The target was a protein chain identified as the glycolytic enzyme phosphoglycerate kinase, or possibly one domain of it. Its site combined strands rich in aromatic side chains with loops of mixed polar and nonpolar character. The binder was a nanobody of 125 residues. All structures and binding effects described here were computed, and only experiments could confirm them.

Target sequence: MGLDMYAYATADTFDAEVDFIPKTAAEIAYWRKHPNLHGWMEKLYYAKGGHDIDFNCANVALTVEDLDRLEADIRAKALPFTEGFFFGESDGSEVEGDLAFIVAARAAIVEGKTVFYTAWW

Starting nanobody: EVQLQASGGGFVQPGGSLRLSCAASGYTSSRLPMGWFRQAPGKEREFVSAIGPGIPGSTYYADSVKGRFTISRDNSKNTVYLQMNSLRAEDTATYYCAPAWRLRGGGWVPSEDYWGQGTQVTVSS

Co-folded model of the target and the binder:
Amino acid sequence: MGLDMYAYATADTFDAEVDFIPKTAAEIAYWRKHPNLHGWMEKLYYAKGGHDIDFNCANVALTVEDLDRLEADIRAKALPFTEGFFFGESDGSEVEGDLAFIVAARAAIVEGKTVFYTAWW
Amino acid sequence: EVQLQASGGGFVQPGGSLRLSCAASGYTSSRLPMGWFRQAPGKEREFVSAIGPGIPGSTYYADSVKGRFTISRDNSKNTVYLQMNSLRAEDTATYYCAPAWRLRGGGWVPSEDYWGQGTQVTVSS
Repeated sequence: MGLDMYAYATADTFDAEVDFIPKTAAEIAYWRKHPNLHGWMEKLYYAKGGHDIDFNCANVALTVEDLDRLEADIRAKALPFTEGFFFGESDGSEVEGDLAFIVAARAAIVEGKTVFYTAWW
Repeated sequence: EVQLQASGGGFVQPGGSLRLSCAASGYTSSRLPMGWFRQAPGKEREFVSAIGPGIPGSTYYADSVKGRFTISRDNSKNTVYLQMNSLRAEDTATYYCAPAWRLRGGGWVPSEDYWGQGTQVTVSS
């Protein structure tokens, strides 16, 4: 049991930035028990009008502007402190993987793909 | 391109068991959430079970199958399984596998581009 977190790239296009259903997806990043990143994504999800009450198994797209903000927050060690019963803790060791995701996500967007985040817990 | 092939269906008496398999090709390094759906003649498609891409993946079941069905996956074989025990006549349907995504309001839907022919399960005396 625990927080599993994924980023995907898809060639699909959507009318909404949340709660969409992809037809295809390729994984570009994976995290386990990184709750502060999950909390950042949860705030983004609800800011974009997401409707899933638990932000569990729900999708949120990231734009270049979102990635710019996320990268800045990662580098500033400013991801929101976040708790959940099975989420574990963010301990600072995740920064390299977080930045690798940013690189992969930007590359996918340059290729014309949509990048999105989802988590299962 | 991901292609999904469901197999393992058949005829079984009530109370019996079957194990369905869903083999994926083209899942190179991707880990997708996967699910089983079923459709009986004249009825709408119904969610059966889903499994997250993690190890172990989180599992979800329709109320009608909880305690009787078990979803699992073997990522080394790109295969998802559905162990169906204590089968009942109302489990008779064509079973399909696909990537599974949760909708607003808690429903589950497949990625329909992967929707193949399925495998028939018939539970009858």

Residues are numbered sequentially along each chain, without an antibody numbering scheme. Each mutant was built on the current lead and compared with it.

The first mutant had alanine in place of Val109, in CDR3. The valine had no assignable partner, since the starting nanobody could not be placed reliably on the target. The edit was predicted to be strongly beneficial, and the mutant became the current lead. Ala109 rested against target Ile21, which suggested room for a methyl group where branched valine had been too bulky.

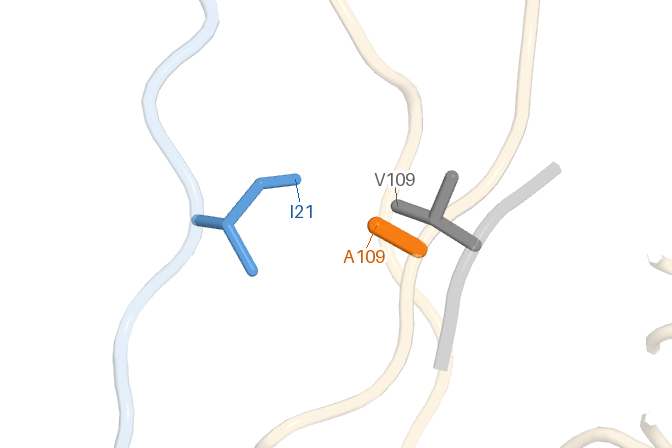
Alanine in place of Val109 near target Ile21, with the old side chain gray, the new one orange and target residues blue. In every panel, a dashed line is a polar contact in that particular model; the text follows the consensus of the predictions, so the two can differ.

Tyrosine was then tried in place of Arg31, a CDR1 residue that lay against target Tyr6, Glu27 and Tyr30, formed a salt bridge with Glu27, and made backbone hydrogen bonds to Tyr8 and Glu27. Predicted binding was much weaker. No dependable pose remained, probably because tyrosine could not reproduce arginine's pairing of a flexible stalk with a positive tip.

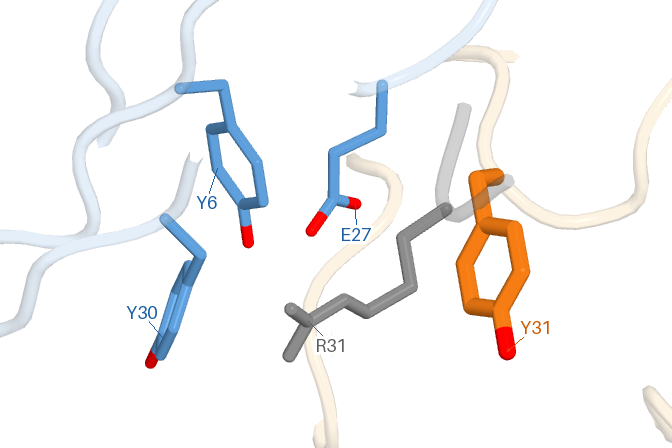
Tyrosine in place of Arg31, with target Tyr6, Glu27 and Tyr30.

Serine in place of Ala109 altered the contact with target Ile21. This mutant was less likely to bind, by the model. Serine still touched Ile21, and binder Gly54 gained a backbone hydrogen bond to target Tyr6, but a hydroxyl presumably suited the hydrocarbon neighbor poorly. Together with valine, this pointed to a position both tight and nonpolar.

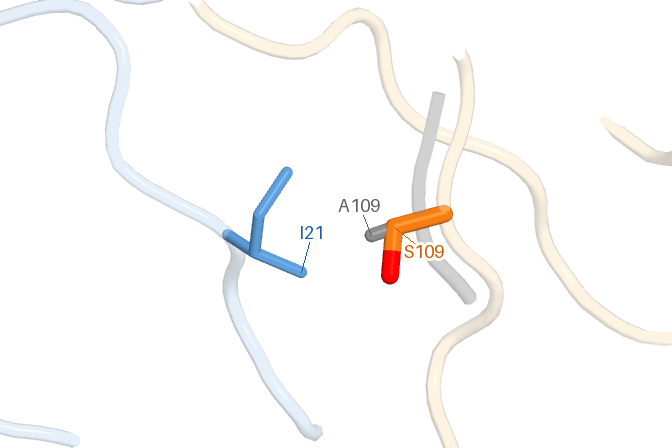
Serine in place of Ala109, beside target Ile21.

Another mutant carried phenylalanine in place of Pro33, whose ring sat on target Trp120. The edit was predicted to be severely deleterious. The nanobody no longer settled into a clear pose; the larger ring may have crowded the tryptophan, or CDR1 may have needed proline's rigidity.

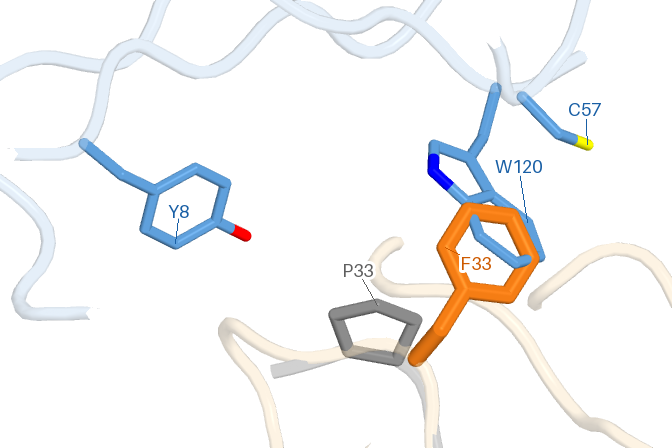
Phenylalanine in place of Pro33, laid onto the earlier pose, with target Tyr8, Cys57 and Trp120.

In CDR3, threonine was put in place of Leu103, which also leaned on target Ile21. Predicted binding was stronger, and the edit was carried forward. Thr103 only grazed target Asp19 and Ile21, so new contacts did not explain the gain. A smaller, more polar residue may simply have been easier to accommodate beside the aspartate.

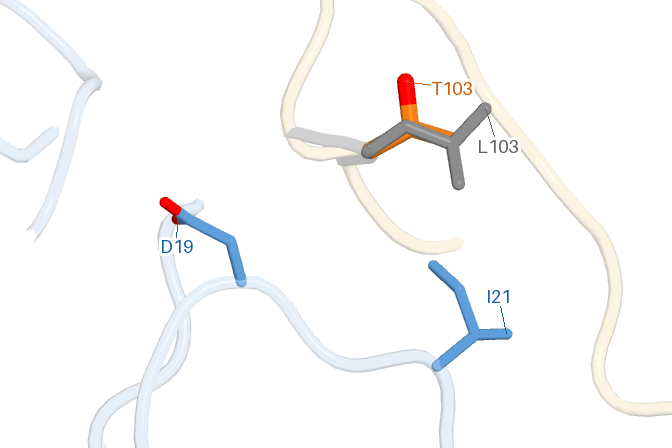
Threonine in place of Leu103, near target Asp19 and Ile21.

The next mutant combined leucine in place of Pro53, phenylalanine in place of Ser58 and tyrosine in place of Glu112. Pro53 had nestled against target Tyr6 and Trp120, Ser58 had hydrogen-bonded to the backbone of Trp121, and Glu112 had brushed Lys23. By the model, the combination was far less likely to bind. It had no well-defined pose. Added bulk was a plausible cause, but this mutant could not single out one edit.

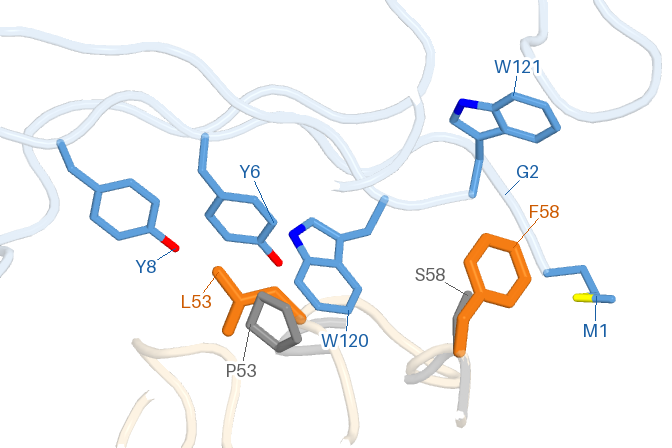
Leucine in place of Pro53 and phenylalanine in place of Ser58, laid onto the earlier pose, with target Met1, Gly2, Tyr6, Tyr8, Trp120 and Trp121.

Aspartate in place of Gly57, lysine in place of Ser58 and serine in place of Tyr114 were also tested together. Gly57 had no lasting contact, Ser58 bonded to the backbone of target Trp121, and Tyr114 touched Thr24 while bonding to the backbone of Ala25. The set was predicted to be beneficial and joined the current lead.

Asp57 now hydrogen-bonded to the backbone of target Met1. Lys58 bonded to the backbone of Gly2, formed a salt bridge with Asp4 and lay along Trp120 and Trp121, although it approached the like charge of Arg32. Ser114 made no steady contact, and binder Asp113 lost its packing on target Lys23 and Thr24. Elsewhere, binder Gly54 and Tyr60 gained hydrogen bonds to target Tyr6 and Asn56, respectively, and Glu112 settled against Lys23. A firmer grip by CDR2 probably outweighed the losses, though no edit could be credited alone.

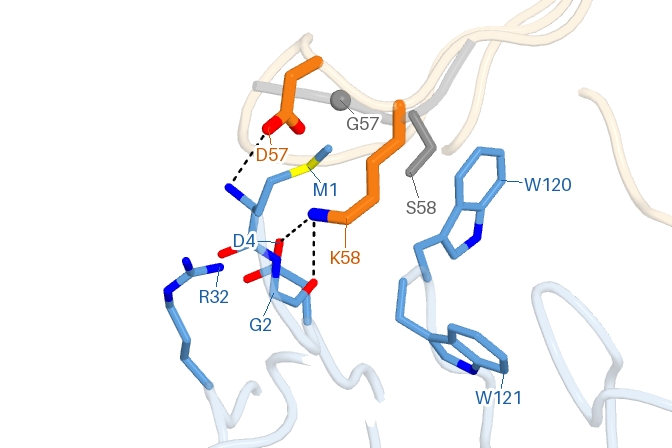
Lysine in place of Ser58 and aspartate in place of Gly57, with target Met1, Gly2, Asp4, Arg32, Trp120 and Trp121.

Leucine in place of Pro53 was next examined by itself, at the contact with target Tyr6 and Trp120. Predicted binding was much weaker. Leucine kept both partners and added a backbone hydrogen bond to Tyr6, while binder Ile55 and Pro56 reached target Asp4 and Met1. However, Gly54 lost its bond to Tyr6, and binder Ser30 and Arg31 lost their packing on target Ala26 and Glu27. Proline seemed to matter for loop shape as well as for its nonpolar surface.

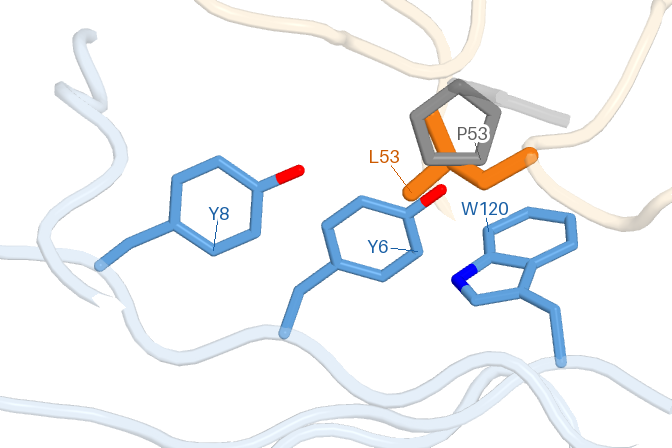
Leucine in place of Pro53, with target Tyr6, Tyr8 and Trp120.

Histidine in place of Ile55 changed a CDR2 residue that only skimmed target Asp4 and Arg32. The edit was predicted to be neutral and was not kept. Histidine was equally peripheral, suggesting that little depended on this side chain.

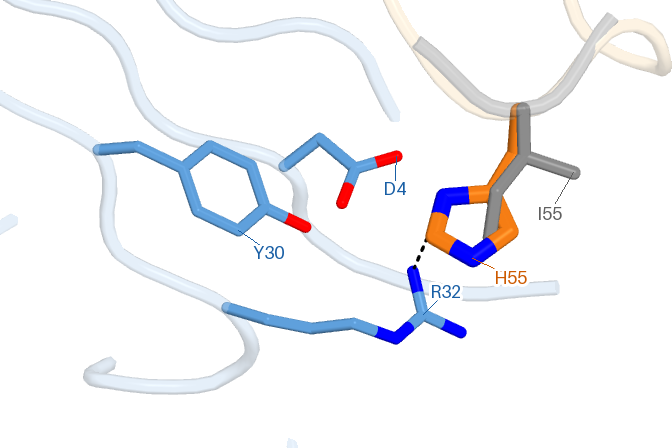
Histidine in place of Ile55, near target Asp4, Tyr30 and Arg32.

Glutamine was introduced in place of Gly52, which had marginal contact with target Trp120. Predicted binding was about the same, and the current lead stood. Gln52 packed against Trp120, and binder Pro53 and Ile55 gained backbone hydrogen bonds, but those made by Gly54, Asp57 and Tyr60 disappeared. The gains and losses apparently canceled.

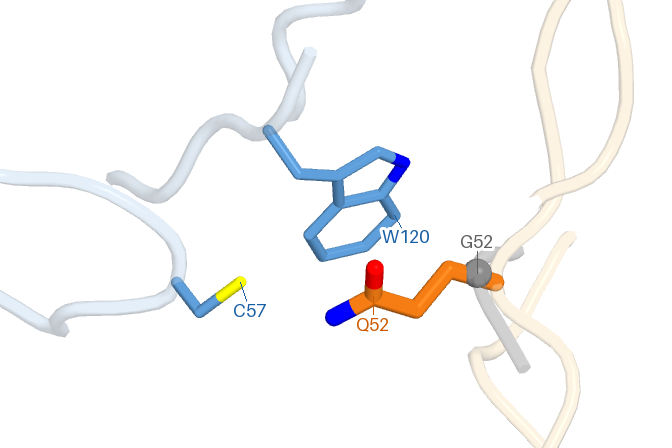
Glutamine in place of Gly52, with target Cys57 and Trp120.

A CDR1 mutant had asparagine in place of Ser30, which touched target Ala26 and Glu27 and hydrogen-bonded to the Glu27 backbone. It was about as likely to bind, by the model, and was set aside. Asn30 held no steady contact, and binder Arg31 and Gly54 lost some of theirs. A backbone bond from binder Pro53 to target Tyr6 and a salt bridge from Asp113 to Lys23 may have compensated.

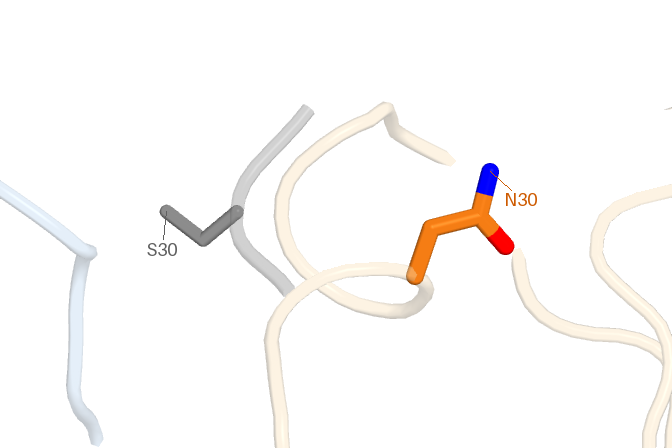
Asparagine in place of Ser30, with the old binder laid onto the new pose and no target residue close enough to draw.

Aspartate in place of Leu32 altered a side chain seated against target Tyr8 and Ala25. This was predicted to be strongly deleterious. No reliable pose was found, consistent with the cost of burying a charge against a largely nonpolar patch.

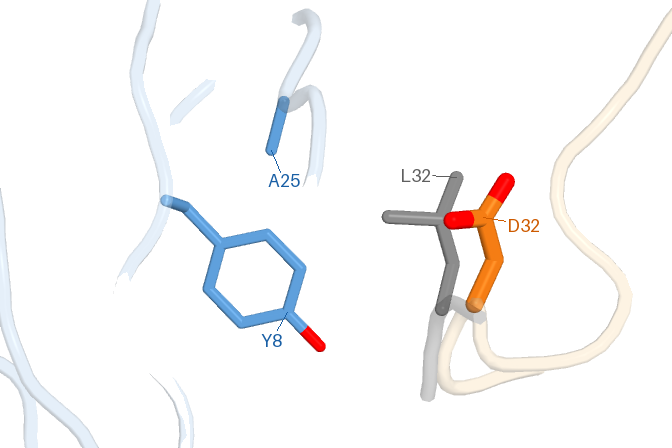
Aspartate in place of Leu32, with target Tyr8 and Ala25.

Proline was tried in place of Arg102, a CDR3 residue that formed a salt bridge with target Asp52 and lay against Cys57. Predicted binding became far weaker. Pro102 touched Cys57 and Trp120, but the salt bridge was gone and the nanobody shifted. Its N-terminus reached target Lys23 and Thr24, while binder Ser30 and Arg31 lost their hydrogen bonds to Glu27. Both the missing charge and the constrained backbone could have contributed.

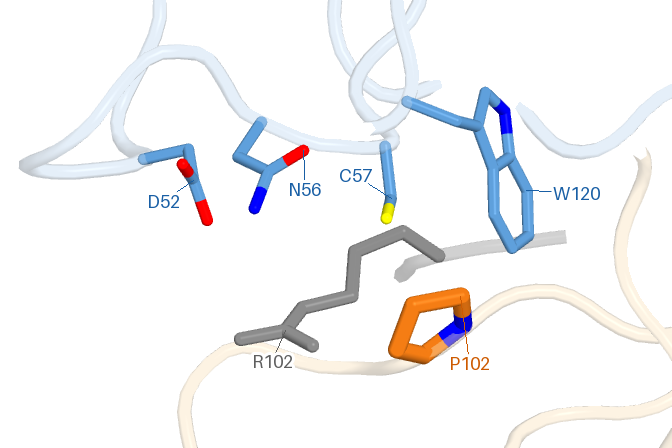
Proline in place of Arg102, with target Asp52, Asn56, Cys57 and Trp120.

Tryptophan in place of Leu32 returned to the contact with target Tyr8 and Ala25. The mutant was much less likely to bind, by the model. Trp32 lay against Thr24 and Ala25 and bonded to the Ala25 backbone, but it left Tyr8, and binder Ser30 and Arg31 again lost their hydrogen bonds to target Glu27. Taken with aspartate, this implied a need for a nonpolar side chain of moderate size.

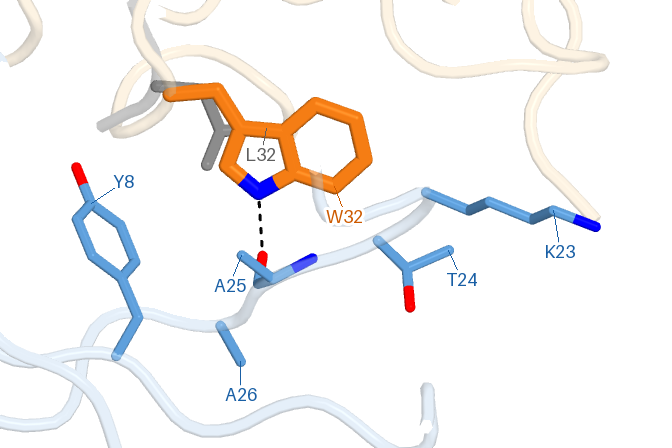
Tryptophan in place of Leu32, with target Tyr8, Lys23, Thr24, Ala25 and Ala26.

Proline was also put in place of Gly54, whose backbone hydrogen-bonded to target Tyr6. The edit was predicted to be highly deleterious. Pro54 made no persistent contact, and binder Asp57 and Ser30 let go of target Met1 and Ala26. Proline lacks an amide hydrogen and cannot adopt many glycine conformations, either of which could explain the loss.

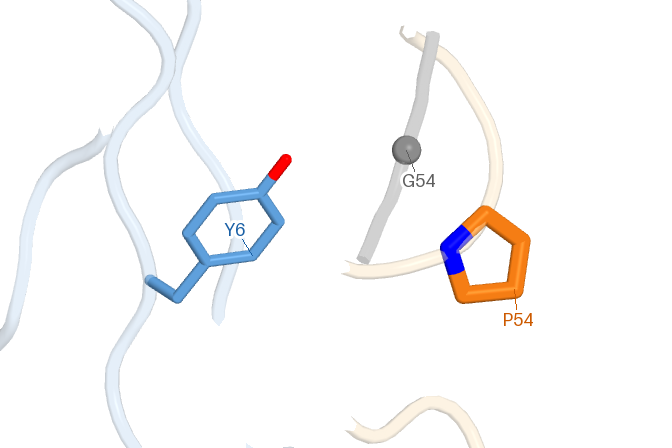
Proline in place of Gly54, beside target Tyr6.

Asparagine in place of Ser111 enlarged a CDR3 residue that hydrogen-bonded to the backbone of target Pro22 and touched Lys23. Predicted binding was much weaker. Asn111 kept both interactions and also packed on Pro22, while binder Trp101 and Asp113 gained contacts. Farther away, binder Arg31 lost its packing and backbone bond to target Glu27, and Asp57 its bond to Met1. The local contacts did not account for the result; the extra bulk may have nudged the whole nanobody.

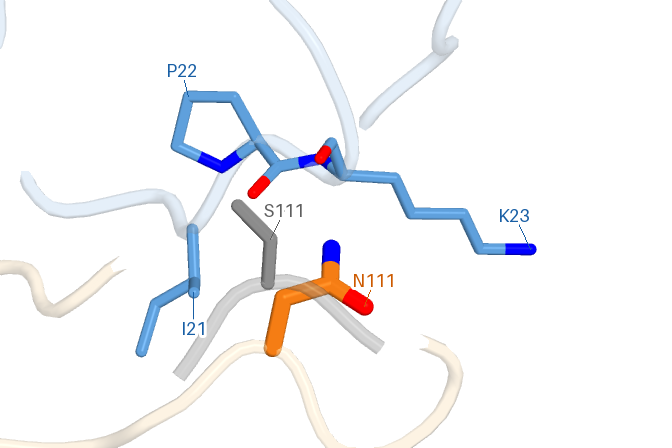
Asparagine in place of Ser111, with target Ile21, Pro22 and Lys23.

The best design overall therefore carried Asp57, Lys58, Thr103, Ala109 and Ser114. It had a confidently modelled interface and was predicted to be far more likely to bind than the starting nanobody.

Final nanobody: EVQLQASGGGFVQPGGSLRLSCAASGYTSSRLPMGWFRQAPGKEREFVSAIGPGIPDKTYYADSVKGRFTISRDNSKNTVYLQMNSLRAEDTATYYCAPAWRTRGGGWAPSEDSWGQGTQVTVSS

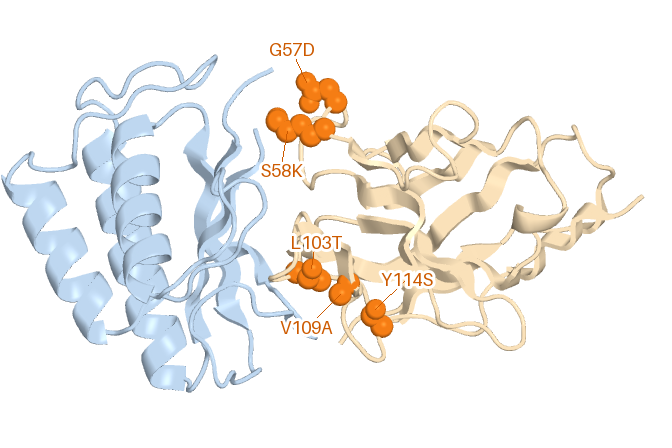
The whole final complex, with the target pale blue, the binder pale orange and side chains that differ from the start as orange spheres.

The predictions favored a binder that covered the target's nonpolar surface with closely fitted side chains and paired with the charges around it. In CDR1, that meant Arg31 against target Glu27, a medium-sized hydrophobe at position 32 against Tyr8 and Ala25, and compact Pro33 on Trp120. In CDR2, it meant Pro53 and Gly54 at target Tyr6, with Asp57 and Lys58, supported only as part of a combination, engaging the target's N-terminal stretch.

In CDR3, the model preferred Arg102 opposite target Asp52, threonine over leucine at 103, alanine at 109 against Ile21, and small, hydrogen-bonding Ser111 at Pro22. Binder Trp101, Arg104, Trp108 and Tyr60 also carried the modelled interface but were never varied, while positions 30, 52 and 55 tolerated the substitutions tried. The changes to avoid were extra bulk at the snug positions, polar groups at 32 and 109, replacement of Arg31 or Arg102, and removing or adding prolines at the contacts. New local contacts counted for little when they loosened the hold of another loop.